The site on the target, an Acidobacteriota protein of the Nif11-like leader peptide family of natural products, posed a problem of mixed chemistry. A binder had to cover hydrophobic side chains such as Leu and Ile on a largely helical surface while accommodating the acidic, basic and hydroxyl groups among them. Effects on binding were inferred from models of the complex, so structures and outcomes alike were computed, not measured.

Target sequence: MSQRSVEILIGRLMTDEQFRDQFVGDRLQAIEGFLQSGYELTETEIAALRQTSTALWAEAAEQLDPRLRKASFTR

Starting nanobody (VHH): QVQLQESGGGLVQAGGSLRLSCAASGRDTNFNEMGWYRQAPGKERELVATISKKGYAYYADSVRGRFTIARDNAKNTVYLQMNSLNPEDTAVYYCNALRDSPGSLELYDYWGQGTQVTVSS

Backbone model:
């Protein structure tokens, strides 16, 4: 359950520009919103997410084809 | 050149309360998060609570409902109100601050010296 939630969150960081911007702006707010949507994260998973530089997520997303890293943009 | 100074620790009876404070000083104190960790003898350091600049808080399951974290951005100070204390809360409590800004690959993680909290039965 928590592993699937981590995969979903990472996927959103790569492909959902709005979620990525929210996460970069305030990661606790973004994590709280993610949990309130019904996903589960362990304390260890949350610690790992808090302790990873947000620049790493932004840089990784920039390596994707624009159609993948701005998925929410096409809505 | 960031310094974190904890205060408010001490000895308290089970069921009692304590309020910890941690003031940050130095340059570049615009922290994304400030919070508290604790470490009991023979155990790993664990997160107790953390709070973002915008006031979004996260609590460890073991303290949720008993502890409240608050932050005064103007004073660069974080507070931990600890209620309904029990002997399992006995530990050294460390103030922590996290600075992570867009466009930087560096994550800055600052720690205080720790303050002892002892809860007697």
């Amino acid at each position: 359950m928590s592993q699937r939630s981590v995969e979903i969150l990472i996927g959103r960081l790569m492909t959902d520009e709005q979620f990525r911007d929210q996460f970069v702006g305030d990661r606790l707010q973004a994590i709280e919103g993610f949990l309130q949507s019904g996903y589960e994260l362990t304390e260890t998973e949350i610690a790992a997410l808090r302790q990873t530089s947000t620049a790493l997520w932004a840089e990784a997303a920039e390596q994707l084809d624009p159609r993948l890293r701005k998925a929410s943009f096409t809505r | 050149q960031v310094q974190l100074q904890e205060s408010g620790g001490g000895l308290v009876q089970a069921g009692g309360s304590l309020r910890l404070s941690c003031a940050a000083s130095g340059r570049d104190t615009n922290f994304n998060e400030m919070g508290w960790y604790r470490q009991a003898p023979g155990k790993e350091r664990e997160l107790v609570a953390t709070i973002s600049k915008k006031g979004y808080a996260y609590y460890a399951d073991s303290v949720r409902g008993r502890f409240t974290i608050a932050r005064d951005n103007a004073k660069n100070t974080v507070y931990l109100q600890m209620n309904s204390l029990n002997p399992e809360d006995t530990a050294v409590y460390y103030c922590n601050a996290l600075r992570d800004s867009p466009g930087s690959l560096e994550l800055y993680d600052y720690w205080g010296q720790g303050t002892q909290v002892t809860v007697s039965s």

Numbering ran sequentially along each chain, with no antibody scheme. Each mutant was made from, and compared with, the working design, the best one up to that point.

## Asn96 to Leu

On this prediction, Asn96 to Leu in CDR3 would make binding far weaker. Asn96 had no consistent contact with the target, yet the mutant could not be placed reliably. The contacts did not explain the loss.

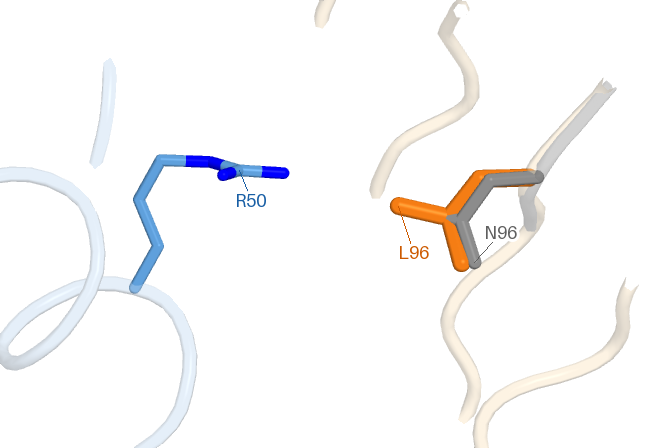
Asn96 to Leu, overlaid on the earlier pose near target Arg50, with the old side chain gray, the new one orange and the target blue. Only one of the repeated predictions is pictured each time, with dashes for its possible hydrogen bonds; the text follows the consensus of the predictions, so the two can differ.

## Asp100 to His

With Asp100 to His in CDR3, predicted binding fell sharply. Asp100 had formed a salt bridge with target Arg27 and hydrogen bonds with target Ser53 and Thr54. The mutant had no dependable pose, plausibly because a mostly neutral ring could not replace the carboxylate.

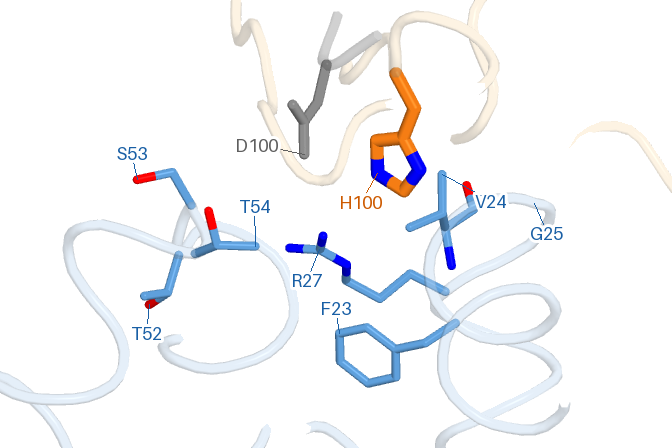
Asp100 to His, with target Arg27, Ser53 and Thr54.

## Leu105 to Phe

The Leu105 to Phe mutant was expected to bind much as the working design did, and was not retained. In CDR3, Leu105 lay against target Ala55 and Leu56. The larger ring kept these contacts and reached target Glu59, without evident benefit.

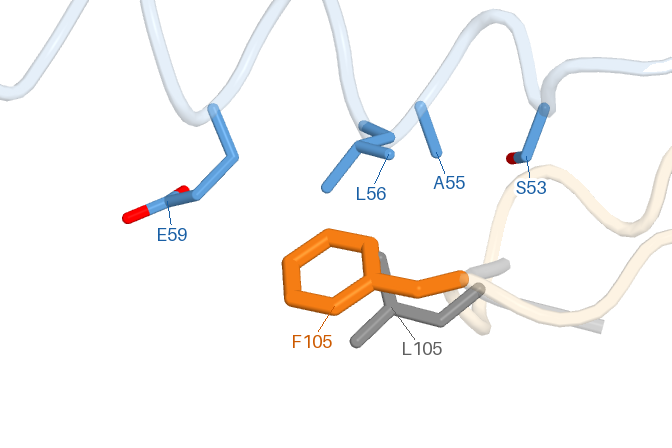
Leu105 to Phe, with target Ala55, Leu56 and Glu59.

## Lys54 to Trp

Relative to the working design, Lys54 to Trp in CDR2 was predicted to bind far worse. Lys54 had rested against target Asp26, whereas the mutant's placement was uncertain. A bulky indole may have suited this acidic neighbour less than a flexible, positive side chain.

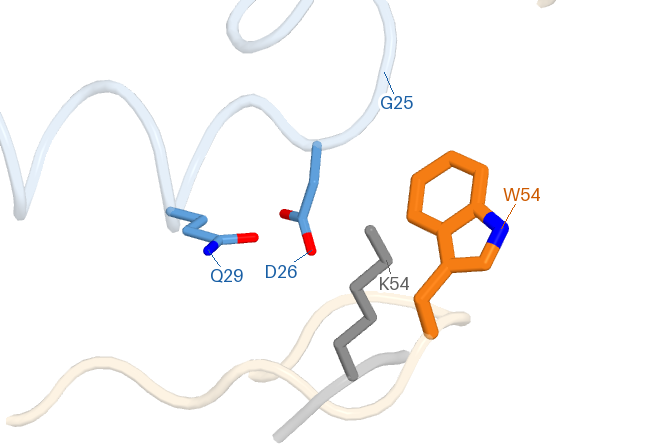
Lys54 to Trp, with target Gly25, Asp26 and Gln29.

## Thr50 to Pro

Introduced into the working design, Thr50 to Pro in CDR2 tightened predicted binding and was carried forward. Thr50 had touched target Arg50; proline also reached target Leu28, which probably suited its nonpolar ring.

Elsewhere, binder Glu33 gained contact with target Arg27, and binder Leu47 with target Ala47. The improvement came despite binder Glu46 nearing the like-charged target Glu43 and binder Ser104 losing a backbone hydrogen bond to target Ser53.

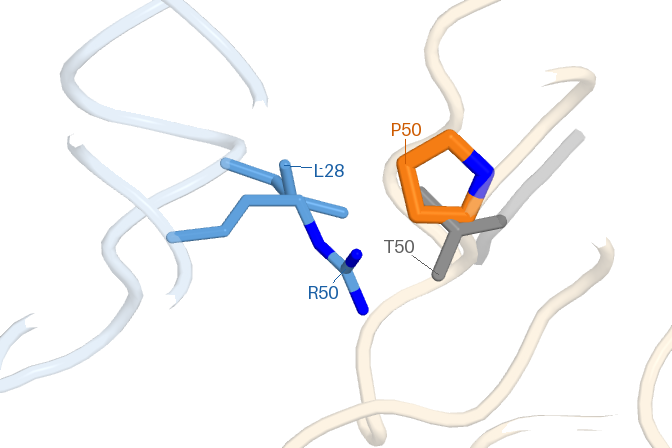
Thr50 to Pro, with target Leu28 and Arg50.

## Leu98 to Phe

As modelled, Leu98 to Phe in CDR3 would make binding weaker. Phenylalanine kept leucine's contact with target Arg50 and added target Arg27. Binder Asp100 and Ser104 also gained contacts, but binder Glu33 and Leu47 lost some, and binder Asn96 lost a hydrogen bond to target Arg50. The ring may have disturbed its neighbours.

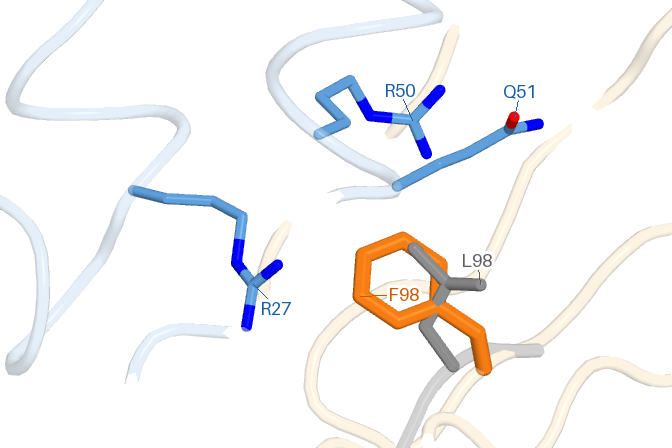
Leu98 to Phe, with target Arg27, Arg50 and Gln51.

## Ser52 to Val

With Ser52 to Val in CDR2, computed binding dropped steeply. Ser52 had hydrogen-bonded to target Asp26 while lying against target Leu28. No reliable complex emerged with valine, which removed the hydroxyl and added a branch; either change could have mattered.

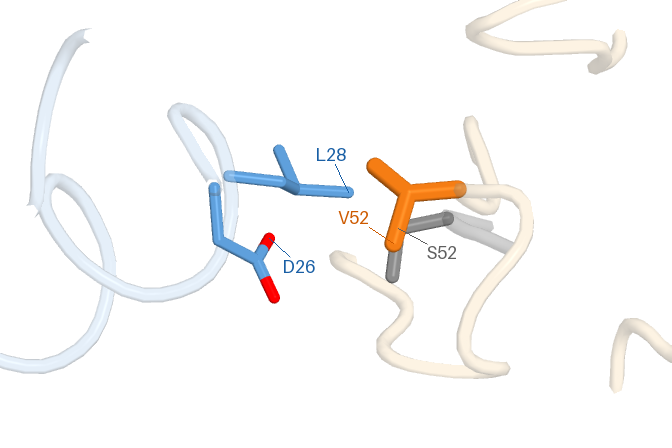
Ser52 to Val, with target Asp26 and Leu28.

## Ile51 to Arg

The Ile51 to Arg mutant was expected to bind about as well as the working design, and was not kept. Either side chain at this CDR2 position only grazed target Leu28, suggesting a peripheral role. Binder Glu33 and Ser52 lost packing against target Arg27 and Leu28, respectively, at no apparent cost.

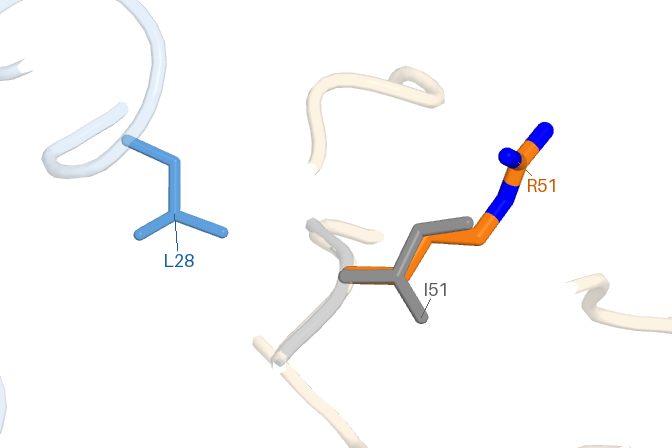
Ile51 to Arg, with target Leu28.

## Ser52 to Ala

Compared with the working design, Ser52 to Ala was predicted to bind far worse. The mutant had no well-defined position on the target. Because alanine added no bulk, the likely cause was loss of the hydroxyl that bonded to target Asp26.

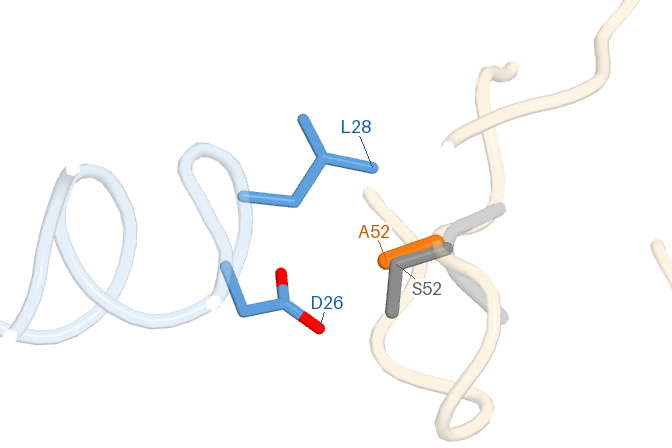
Ser52 to Ala, overlaid on the earlier pose, with target Asp26 and Leu28.

## Ser52 to Thr

Built into the working design, Ser52 to Thr greatly loosened modelled binding. Threonine kept the hydrogen bond to target Asp26 and packed against both it and Leu28. However, target Arg27 lost its salt bridge with binder Asp100 and its contact with binder Glu33. A hydroxyl was apparently insufficient, and the extra methyl may have shifted the binder.

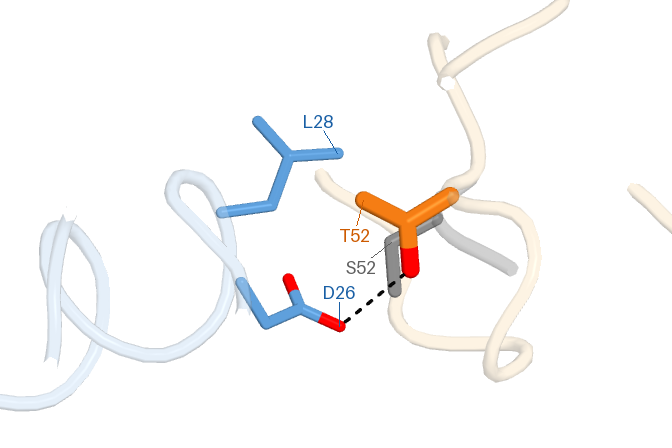
Ser52 to Thr, with target Asp26 and Leu28.

## Tyr56 to Leu

With Tyr56 to Leu included in CDR2, the binder was predicted to underperform the working design. Leucine still touched target Leu28 and Gln29 but could not reproduce tyrosine's hydrogen bond to Gln29, a probable cost. Binder Ser52 and Lys54 also lost packing, although binder Tyr37 reached target Ala47.

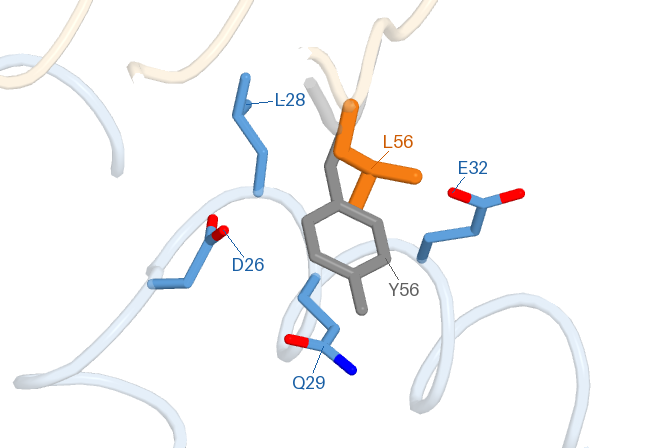
Tyr56 to Leu, with target Asp26, Leu28, Gln29 and Glu32.

## Asp100 to Ser

On this prediction, Asp100 to Ser would make binding much weaker. Aspartate had paired with target Arg27 and hydrogen-bonded to target Thr54, and the mutant could not be positioned with confidence. Like the histidine result, this suggested that polarity without negative charge was inadequate.

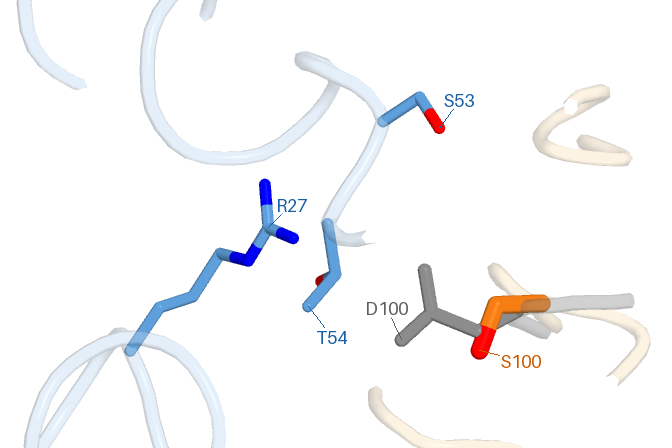
Asp100 to Ser, with target Arg27, Ser53 and Thr54.

## Leu98 to Arg

For Leu98 to Arg, predicted binding went down markedly. Arginine touched target Arg50, as leucine had, and added a hydrogen bond to its backbone, but the adjacent positive charges probably repelled each other. Binder Asn96 lost its hydrogen bond to target Arg50, as it had with phenylalanine, and binder Ala60 parted from target Glu43.

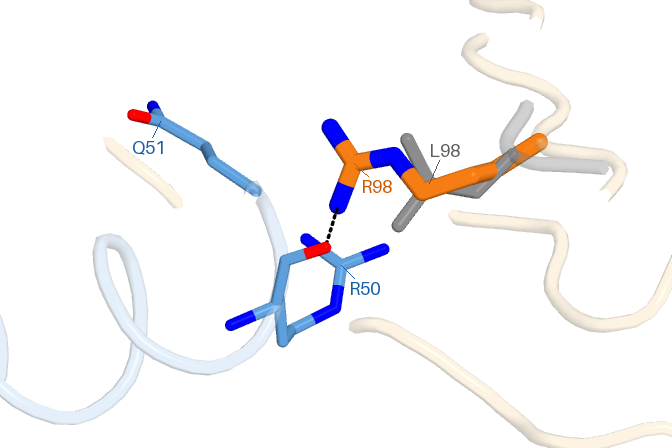
Leu98 to Arg, with target Arg50 and Gln51.

## Ser52 to Asn

The Ser52 to Asn mutant was expected to bind less avidly than the working design. The amide preserved the hydrogen bond to target Asp26 but not the contact with target Leu28. Binder Tyr37 reached target Ala47, while binder Lys54 left target Asp26 and binder Tyr56 lost its hydrogen bond to target Gln29. The longer side chain may have displaced CDR2.

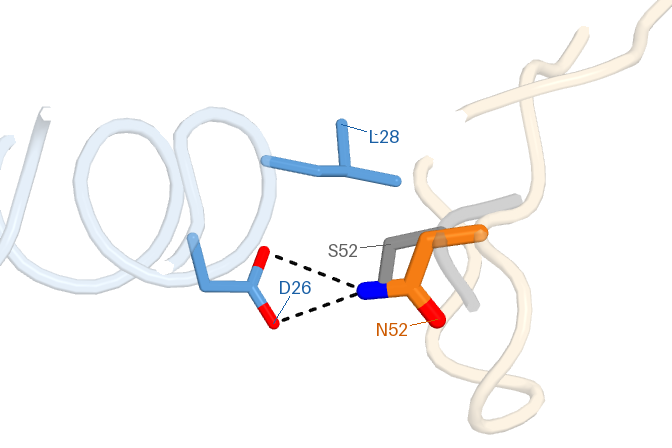
Ser52 to Asn, with target Asp26 and Leu28.

## Tyr58 to Glu

Relative to the working design, Tyr58 to Glu in CDR2 was predicted to bind far worse. Tyrosine had covered target Glu43 and Ile46, and the mutant yielded no trustworthy arrangement. A carboxylate was presumably a poor partner for an acidic and a hydrophobic residue.

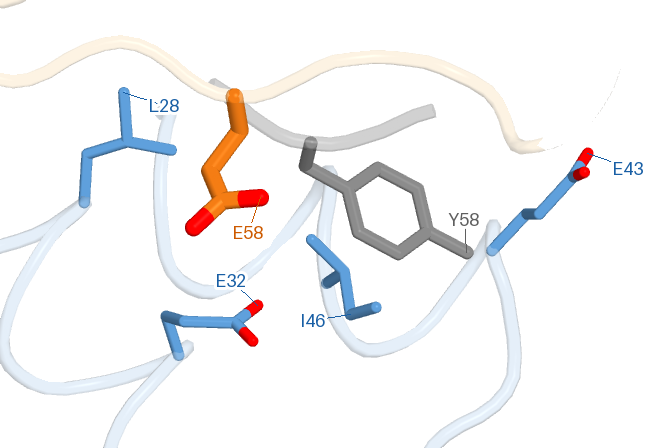
Tyr58 to Glu, with target Leu28, Glu32, Glu43 and Ile46.

## Asp100 to Glu

Introduced into the working design, Asp100 to Glu tightened predicted binding and was kept. Glutamate retained the salt bridge with target Arg27 and the hydrogen bond to target Thr54. It added hydrogen bonds to target Ser53 and the Thr54 backbone and packed against both residues, although binder Glu33 lost packing against target Arg27. The extra methylene probably let the same charge reach these partners more easily.

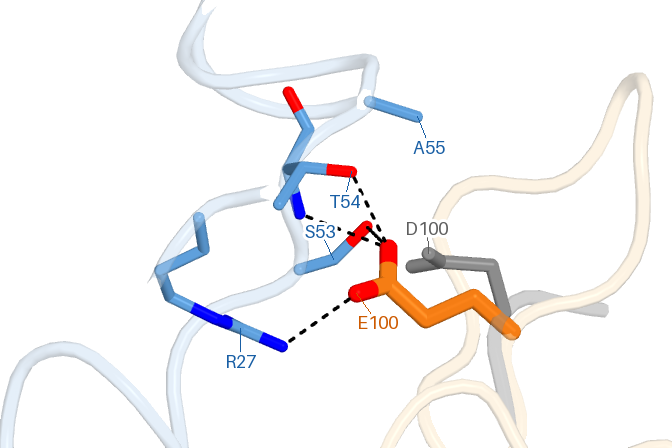
Asp100 to Glu, with target Arg27, Ser53, Thr54 and Ala55.

## Final design and site preferences

The best design combined two substitutions, Thr50 to Pro and Asp100 to Glu. It had a confidently modelled interface and was predicted to bind far better than the starting nanobody.

Final sequence: QVQLQESGGGLVQAGGSLRLSCAASGRDTNFNEMGWYRQAPGKERELVAPISKKGYAYYADSVRGRFTIARDNAKNTVYLQMNSLNPEDTAVYYCNALRESPGSLELYDYWGQGTQVTVSS

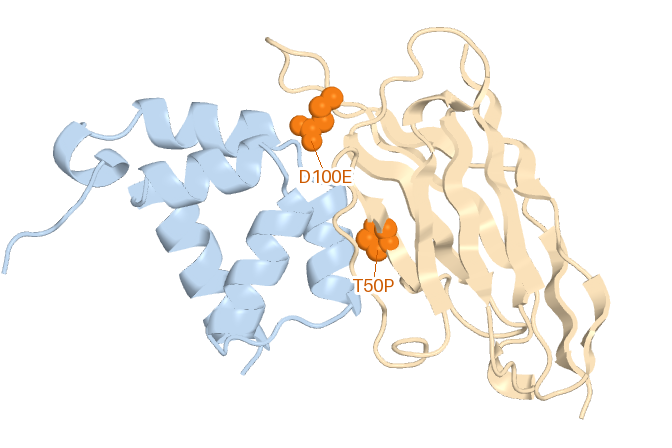
The final complex, with the target pale blue, the binder pale orange and the substituted side chains as orange spheres.

The predictions favored acidic binder residues facing the target's arginines: Glu100 at Arg27 and the Ser53–Thr54 segment, and Glu33 at both Arg27 and Arg50. Target Arg50 was further enclosed by hydrogen bonds from binder Tyr37 and Asn96 and by nonpolar Pro50 and Leu98. In CDR2, they favored a small hydroxyl at Ser52 and a flexible Lys54 beside target Asp26, a hydrogen-bonding Tyr56 at target Gln29, and an aromatic Tyr58 over target Ile46.

Binder positions 51 and 105 each tolerated the one substitution tried. The predictions argued against removing the charge at 100, replacing Ser52 even with threonine, placing a ring or a positive charge at 98, and introducing tryptophan at 54, an acid at 58, or leucine at 56 or 96.